Designing a nanobody against a YlbF family regulator from Clostridiaceae

Target sequence: MSIGRQVVQQIINTREFMELKDAQRNLNNYPKIKQEVEVFQKKQNEIMSKSSSPQEAEQKLRSLTNEFRNLSQYPEVQKMIKAGERFNKMMQNIYKEINEGLASYLKG

Starting nanobody, numbered sequentially along the chain: DVQLVESGGGLVQPGGSLRLSCAASESFLGFMAMAWYRQGPGEQRELVAVIAGQDPTLYADSVKGRFTISRDNAKNMVYLLMSNLRPEDTAVYYCNRVSSTPWGQGTQVTVSS

The predicted pose of the binder on its target:
Amino acid sequence: MSIGRQVVQQIINTREFMELKDAQRNLNNYPKIKQEVEVFQKKQNEIMSKSSSPQEAEQKLRSLTNEFRNLSQYPEVQKMIKAGERFNKMMQNIYKEINEGLASYLKG
Amino acid sequence: DVQLVESGGGLVQPGGSLRLSCAASESFLGFMAMAWYRQGPGEQRELVAVIAGQDPTLYADSVKGRFTISRDNAKNMVYLLMSNLRPEDTAVYYCNRVSSTPWGQGTQVTVSS
């Protein structure tokens, strides 16, 4: 098993990963809301990637956010986002520890 | 109804750094766009930076390479890290959801010798 796959085995056993997986599974029980999340995310990503200036992006995002205003108030959506952020923070901390640890050994 | 409270402003010398914080009153969605704006003396409010839900960012040309917008959705926080500050960055800074949300009081940043 490669080092990368060994790291995956450790990550999937964390509370953060288990909470993320549970939140995603919970959203499957709400197919209409799940679809709205996917459409919103796709449109938002297109605006950010295609806009040439922050002013253009802000105007388009304002319209999109108003169109999907109620999406932010569903508890199942809030749960998924919070779980995702906690997982991403854990991953950022892991990368930081690896980078700092390797730098320490290289410098002695 | 989302209430936003800005903090972290202050008096700093040119070349200095500050980190602004924006606290939200309700659970925020990591996929909702947030932005920082500023209003200098006698000027109109202008957009500084935008962060979208999966963390892509865009910046006004005047702050590119010096300012970094970020968020922590678990804590309902948005940040603006300002580096290499200049007198022209003097302004009241506001965070806002990219929607029809009322403005907060903002936080004053003053860059002066």
């Amino acid at each position: 098993m490669s080092i990368g796959r060994q790291v995956v085995q450790q990550i999937i056993n964390t509370r953060e990963f288990m909470e993320l997986k549970d939140a995603q599974r919970n959203l499957n029980n709400y197919p209409k809301i799940k679809q709205e999340v996917e459409v919103f995310q796709k449109k938002q990503n297109e605006i950010m990637s295609k806009s040439s200036s922050p002013q253009e992006a802000e105007q388009k995002l304002r319209s999109l956010t108003n169109e999907f205003r109620n999406l932010s108030q569903y508890p199942e959506v809030q749960k998924m986002i919070k779980a995702g952020e906690r997982f991403n923070k854990m991953m950022q901390n892991i990368y930081k520890e690896i980078n700092e640890g390797l730098a320490s050994y290289l410098k002695g | 109804d989302v209430q936003l409270v800005e903090s972290g402003g202050g008096l700093v010398q040119p070349g200095g750094s500050l980190r602004l914080s924006c606290a939200a009153s309700e659970s925020f969605l990591g996929f909702m766009a947030m932005a920082w704006y500023r209003q200098g003396p006698g000027e109109q409010r202008e957009l500084v930076a935008v962060i979208a839900g999966q963390d892509p960012t865009l910046y006004a040309d005047s702050v590119k390479g010096r300012f970094t917008i970020s968020r922590d959705n678990a804590k309902n926080m948005v940040y603006l890290l300002m580096s290499n500050l200049r007198p022209e960055d003097t302004a009241v800074y506001y965070c806002n959801r990219v929607s029809s949300t009322p403005w907060g009081q903002g936080t004053q940043v003053t860059v002066s010798s």

All structures and binding effects described here came from computation, and none was measured.

1. The first round combined A33->Y in CDR1, L58->Y in CDR2 and S99->Y in CDR3. Predicted binding was greatly reduced. In the starting nanobody, A33 had rested against target L61, L58 against target M48 and P54, and S99 against target T65. The variant could not be placed reliably on the target. The large aromatic rings may have crowded the interface, although the harm could not be traced to any one of them. The starting design remained the parent sequence.

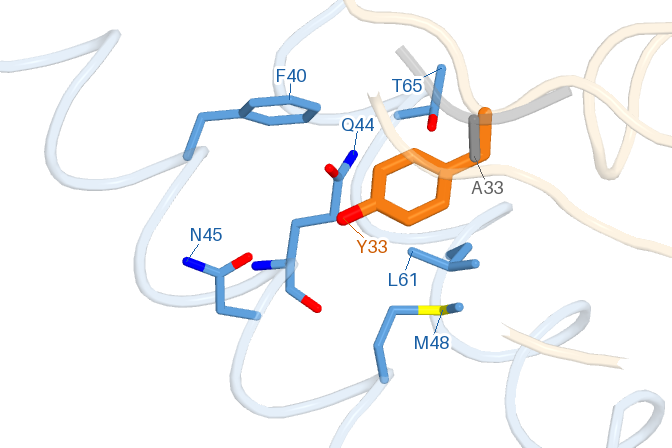
A33->Y laid onto the earlier design's pose near target F40, Q44, L61 and T65, with the old side chain gray, the new one orange and target residues blue. Dashes in these pictures mark polar contacts in a single prediction; a bond that most other predictions lack is treated as absent in the text.

2. The single change S99->N was predicted to destabilize the complex, and it was dropped. Serine had fitted against target T65, whereas asparagine left the binding mode uncertain. Both side chains are polar, so the likelier difficulty was the extra bulk of the amide at a close approach to the target helix.

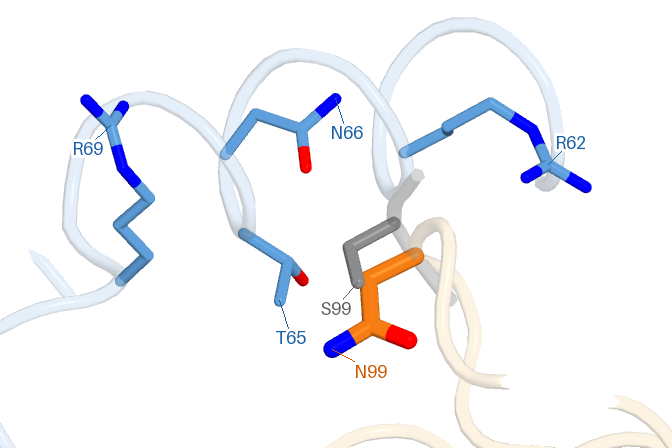
S99->N with target R62, T65, N66 and R69.

3. With Y59->M in CDR2, predicted binding was essentially unchanged. Tyrosine had only grazed target P54, and methionine did the same. At the rim of the interface, trading an aromatic ring for a flexible chain apparently mattered little. The parent sequence kept Y59.

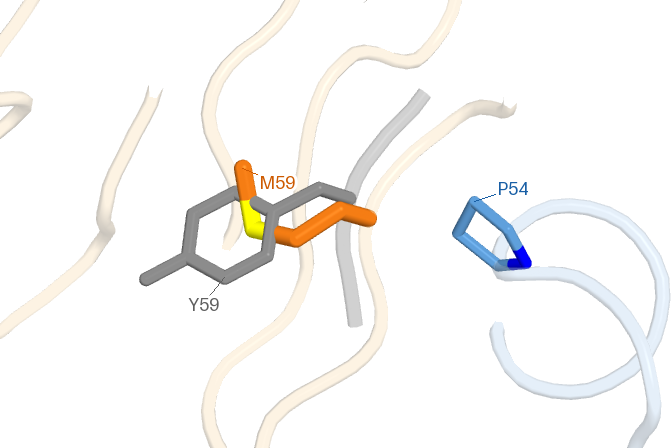
Y59->M beside target P54.

4. V98->I in CDR3 ranked about level with the parent sequence. Like valine, isoleucine lay against target E58, L61 and R62 and made a backbone hydrogen bond to target T65. Elsewhere, binder F31 lost contact with target I81. The site seemed to accept either branched hydrophobic residue without rewarding the extra carbon, and V98 was retained.

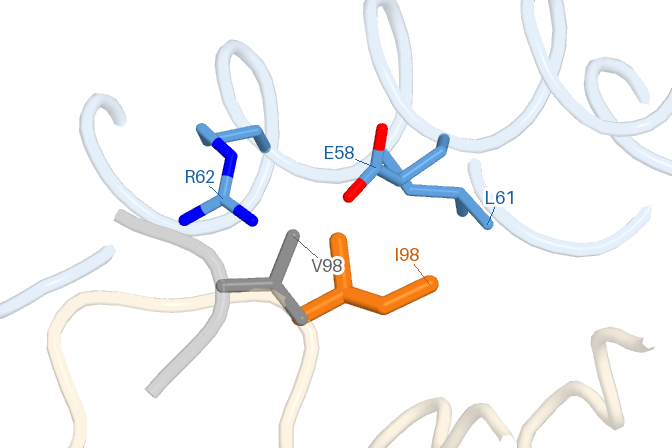
V98->I among target E58, L61 and R62.

5. This round joined A52->M and P56->I in CDR2 with S99->D. The modelled interface deteriorated, and the changes were discarded. Binder A52 had been tucked against target Q44 and M48, P56 against M48, and S99 against T65; no dependable arrangement replaced these contacts. Methionine may have needed more room than alanine, and aspartate enlarged position 99 much as asparagine had, but the individual effects were not separable.

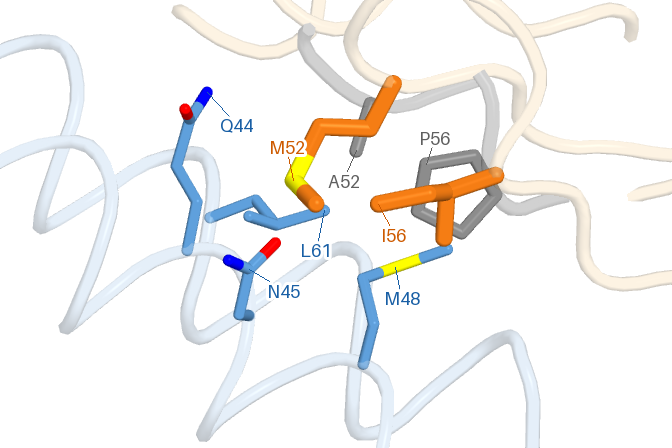
A52->M and P56->I near target Q44, N45, M48 and L61.

6. Predicted binding was improved by L58->T. Threonine kept the contacts that leucine had made with target M48 and P54, and the binder's framework residue Y37 gained a hydrogen bond to target R62. The shorter side chain may have let the nanobody settle a little differently against the helices, which would account for a new bond away from the changed site. This variant became the parent sequence.

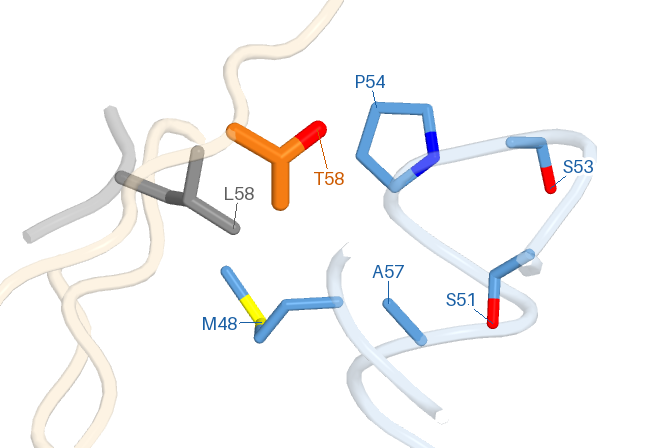
L58->T with target M48, S51, S53, P54 and A57.

7. A variant carrying S27->D and A33->F in CDR1 and S100->I in CDR3 ranked worse. Position 27 exchanged a hydrogen bond to target E85 for a salt bridge to target K82, and binder D72 formed another with target K89. Phenylalanine reached beyond alanine's partner, target L61, to F40, Q44 and L64, while position 100 still only brushed target R62 and N66. However, binder F31 lost its contact with target Q41 and its backbone hydrogen bond to target Q44, and binder Q54 lost its hydrogen bond to target N45. The new ring may have displaced its neighbours at a cost the salt bridges did not repay. The parent sequence stood.

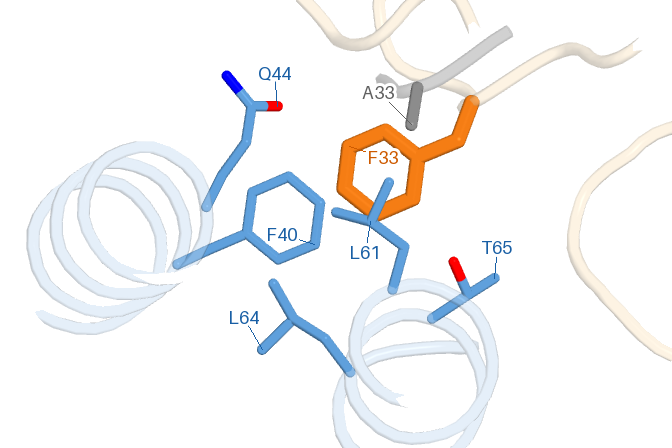
A33->F among target F40, Q44, L61, L64 and T65.

8. After A52->L, T58->S and S99->P, the nanobody was far less likely to bind, by the model, and all three were set aside. No convincing complex emerged. Leucine added bulk where alanine had met target Q44 and M48, and serine removed a methyl group near target M48 and P54. Proline, which restricts the backbone and lacks an amide hydrogen, replaced a serine that touched target T65 and now also made a backbone hydrogen bond to target R62. Any of these could have contributed.

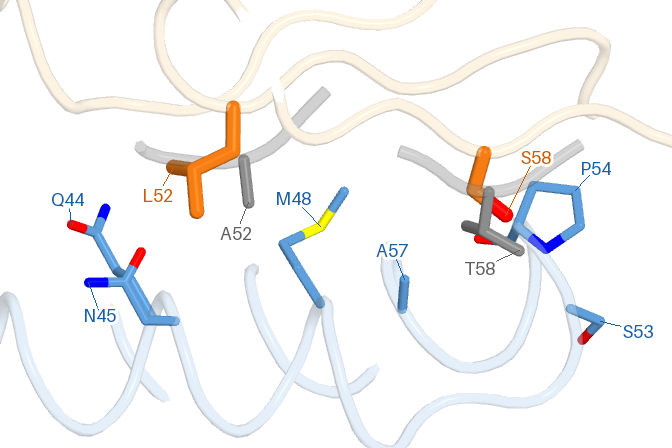
A52->L and T58->S near target Q44, M48, P54 and A57.

9. G53->K in CDR2, together with R97->N and S100->T in CDR3, reduced predicted binding. Lysine preserved glycine's backbone hydrogen bond to target Q44. Asparagine skimmed target T65, where arginine had made no lasting contact, and position 100 went from a glancing contact to a backbone hydrogen bond with target N66. Binder Q54 again lost its bond to target N45, but this small exchange did not clearly explain the decline. None of the changes was kept.

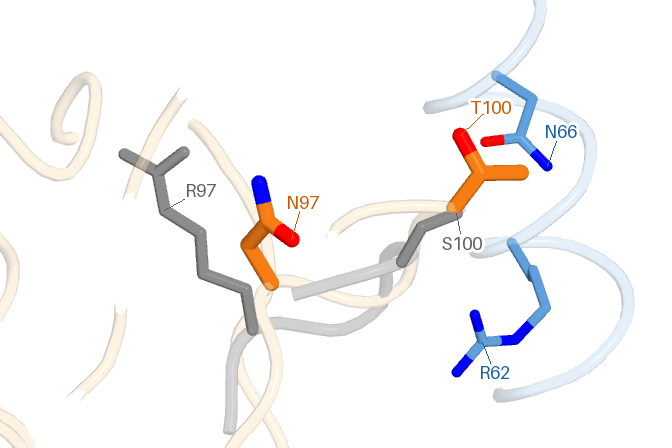
S100->T and R97->N with target R62 and N66.

10. The changes V50->S in CDR2, R97->L and S100->H were predicted to destabilize the complex severely, so the parent sequence stayed. The model found no trustworthy placement for the variant. Of the original residues, V50 had pressed against target E58, whereas R97 had no steady partner and S100 only bordered target R62 and N66. Losing the nonpolar valine was a plausible cause, though the CDR3 changes could also have altered the shape of that loop.

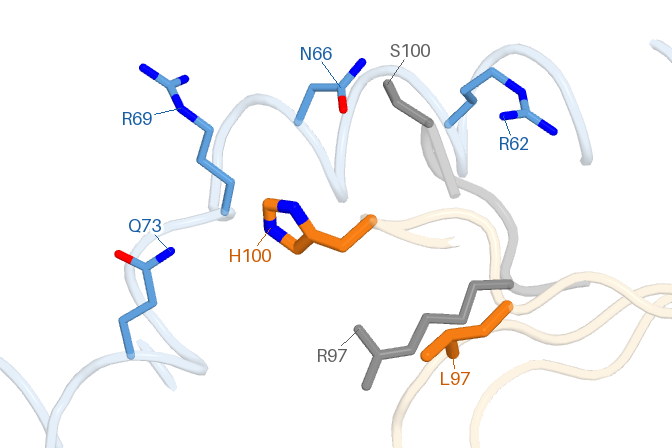
S100->H and R97->L laid onto the earlier design's pose, with target R62, N66, R69 and Q73.

11. G30->S in CDR1 left predicted binding about the same. Glycine had made no consistent contact, and serine added a hydrogen bond to target E85. An exposed hydrogen bond competes with water, which may be why it brought no clear benefit here. The change was not adopted.

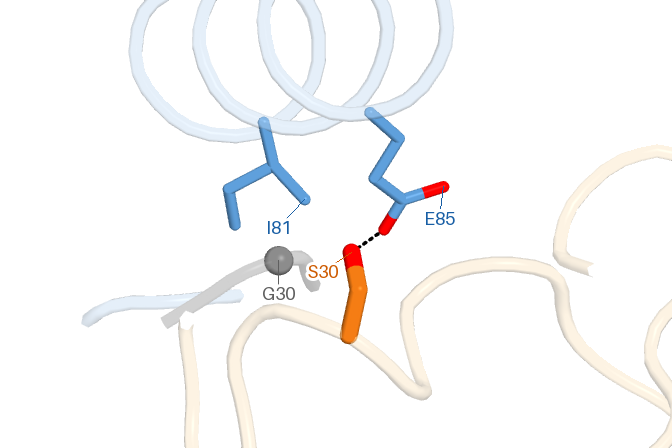
G30->S near target I81 and E85.

12. With P56->I, V98->H and S99->W, the modelled interface deteriorated sharply. Binder P56 had lain on target M48, while V98 and S99 had held CDR3 against target E58, L61, R62 and T65 through packing and backbone hydrogen bonds. The variant had no well-defined position on the target. Adjacent rings probably overfilled the space that valine and serine had occupied, although the loss of proline might also have mattered. The parent sequence was kept.

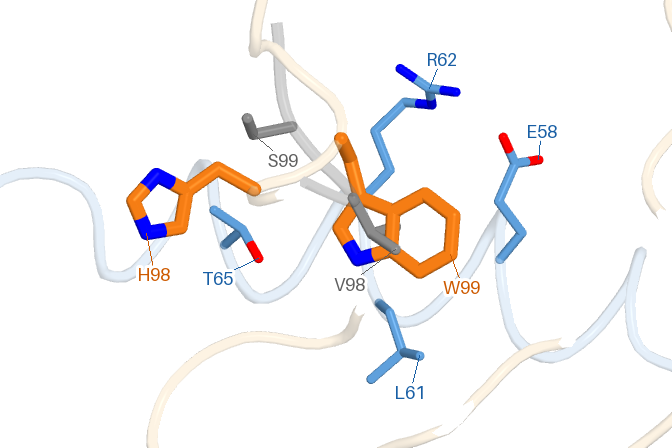
V98->H and S99->W with target E58, L61, R62 and T65.

13. F31->L in CDR1 ranked neither better nor worse. Leucine maintained the packing with target F40 and Q41 and the backbone hydrogen bond to target Q44, but did not reach target L71 and I81 as phenylalanine had. A smaller hydrophobic side chain thus appeared sufficient here. The parent sequence retained F31.

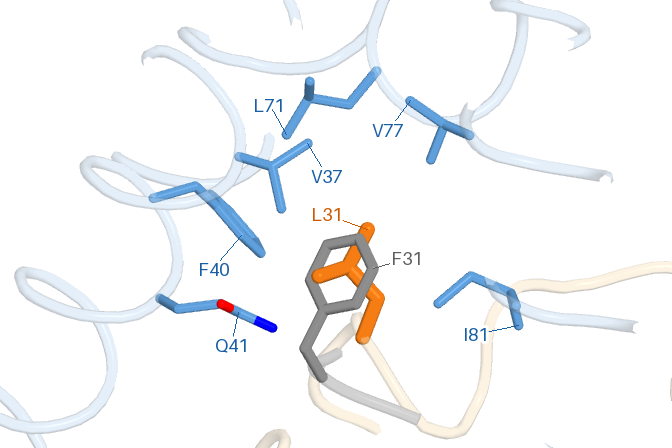
F31->L among target F40, Q41, L71, V77 and I81.

14. The combination of S27->Y, A52->W and T58->M ranked far worse and was rejected. The original residues had supplied a hydrogen bond to target E85 and packing on target Q44, M48 and P54, and the variant could not be docked with confidence. Every replacement was larger. Tryptophan at position 52 was a natural suspect after methionine and leucine there, but none of those had been tested alone.

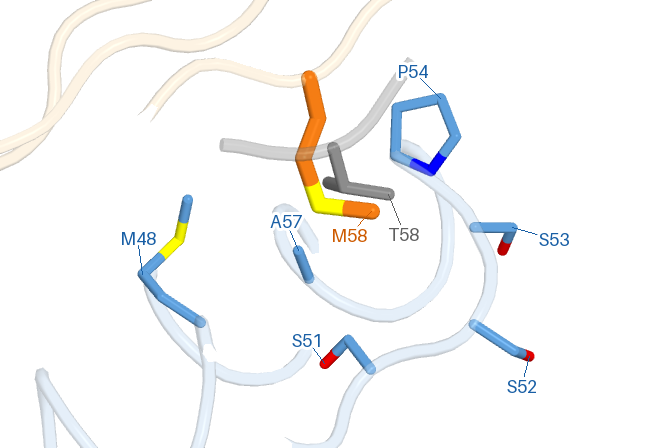
T58->M with target M48, S51, P54 and A57.

15. Predicted binding fell steeply with S27->D, T58->V and S100->G, none of which went forward. The binding mode was unresolved, so the old contacts offered only clues. Aspartate put a negative charge where serine had bonded to the acidic target E85, though it had found target K82 in round 7. Valine removed threonine's hydroxyl beside target M48 and P54, and glycine may have loosened CDR3 near target R62 and N66.

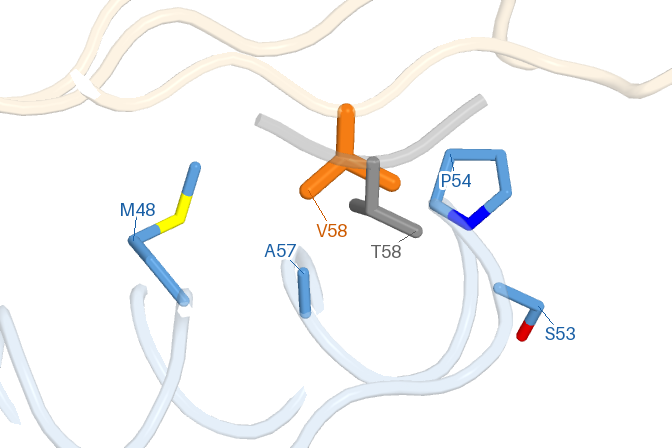
T58->V beside target M48, S53, P54 and A57.

16. V50->T alone made the nanobody much less likely to bind, by the model. Valine had packed against target E58, but the threonine variant gave no reliable complex. The two side chains have nearly the same shape, with a hydroxyl in place of a methyl group. This suggested that position 50 needed a nonpolar surface, in keeping with the serine variant of round 10. V50 stayed in the parent sequence.

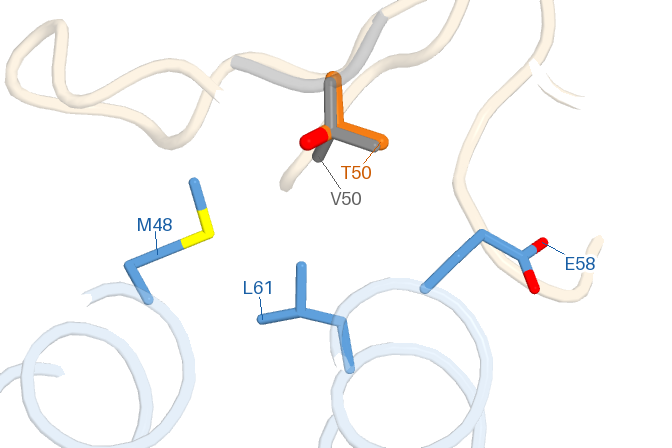
V50->T laid onto the earlier design's pose, near target M48, E58 and L61.

17. F31->L and M32->W in CDR1, with P56->E in CDR2, were predicted to stabilize the complex. Methionine had touched only target F40, whereas tryptophan also spread across T65, F68, R69 and S72. Leucine kept target F40, L71, I81 and the backbone bond to Q44, trading Q41 for S72, and glutamate lay against target M48 as proline had. Binder F28 gained contact with target K82 and binder A52 with target L61, while the bond from binder Q54 to target N45 disappeared. Since F31->L alone had been neutral, the broad indole ring was a plausible source of the gain, though it was never isolated. All three changes entered the parent sequence.

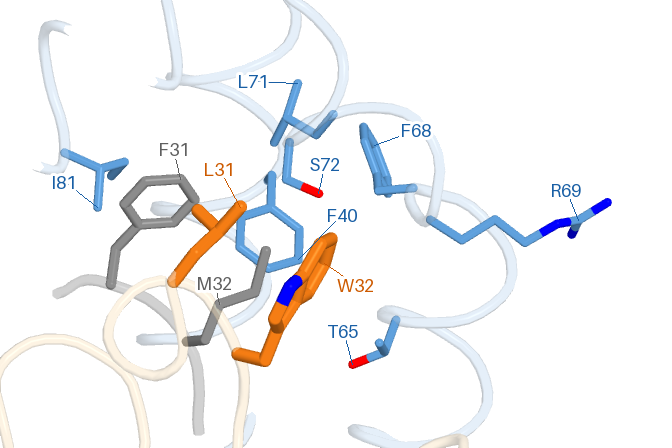
F31->L and M32->W with target F40, T65, F68, R69, L71, S72 and I81.

18. With F28->I, G30->S and S99->G, the modelled interface improved. Isoleucine kept phenylalanine's contacts with target Q78, I81 and K82 and added S72. Serine packed against and hydrogen-bonded to target E85, which glycine had scarcely reached. Position 99 gave up target T65 and only skirted R62 and N66, while binder R97 came to rest on T65 and binder V50 on target M48. Contacts from binder W32 to target F68 and binder A52 to target L61 were lost, as was the bond from binder Y37 to target R62. Smaller residues at 28 and 99 may have eased the fit, but the benefit could only be assigned to the set, which was kept.

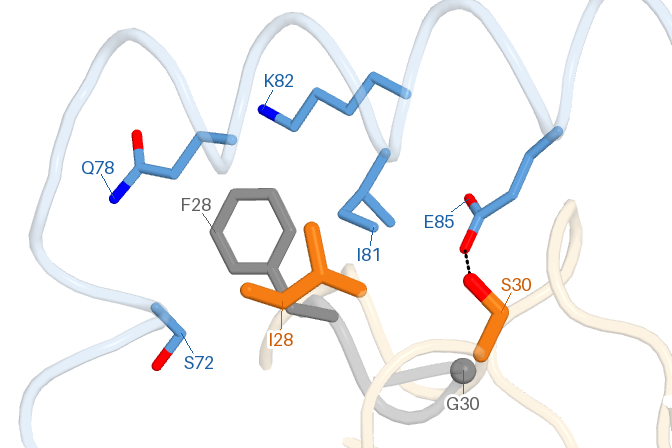
F28->I and G30->S with target S72, Q78, I81, K82 and E85.

The design from round 18 was the best overall and ranked far better than the start, with a confidently predicted interface. It carried F28->I, G30->S, F31->L, M32->W, P56->E, L58->T and S99->G.

Final sequence: DVQLVESGGGLVQPGGSLRLSCAASESILSLWAMAWYRQGPGEQRELVAVIAGQDETTYADSVKGRFTISRDNAKNMVYLLMSNLRPEDTAVYYCNRVGSTPWGQGTQVTVSS

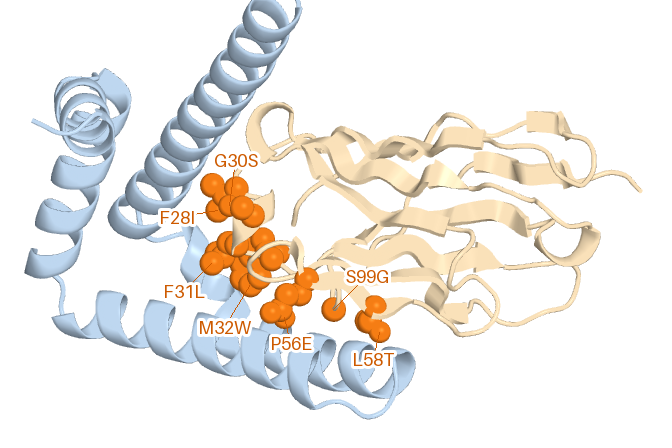
The whole final complex, with the target pale blue, the binder pale orange and the side chains that differ from the start as orange spheres.

On this helical target, the predictions favored a hydrophobic CDR1. Binder I28 and L31 covered the surface around target L71, S72 and I81, and a broad aromatic residue, W32, spanned target F40, T65 and R69. They also favored compact residues around target M48 and P54, namely a nonpolar V50, a small A52 and threonine at 58. Beside target L61, small A33 and a branched valine or isoleucine at 98 suited the model. Backbone hydrogen bonds from binder positions 31 and 53 to target Q44 and from 98 to target T65, along with the bond from binder Y37 to target E58, persisted from the start to the final design.

The predictions argued against a polar residue at binder position 50 and against anything larger than serine at 99. Bulk at 33 and 52 also fared poorly, though only in combination with other changes. Added hydrogen bonds and salt bridges did not reliably improve predicted binding, and the favored designs were those that extended the packing or adjusted its fit while preserving the backbone bonds to target Q44 and T65.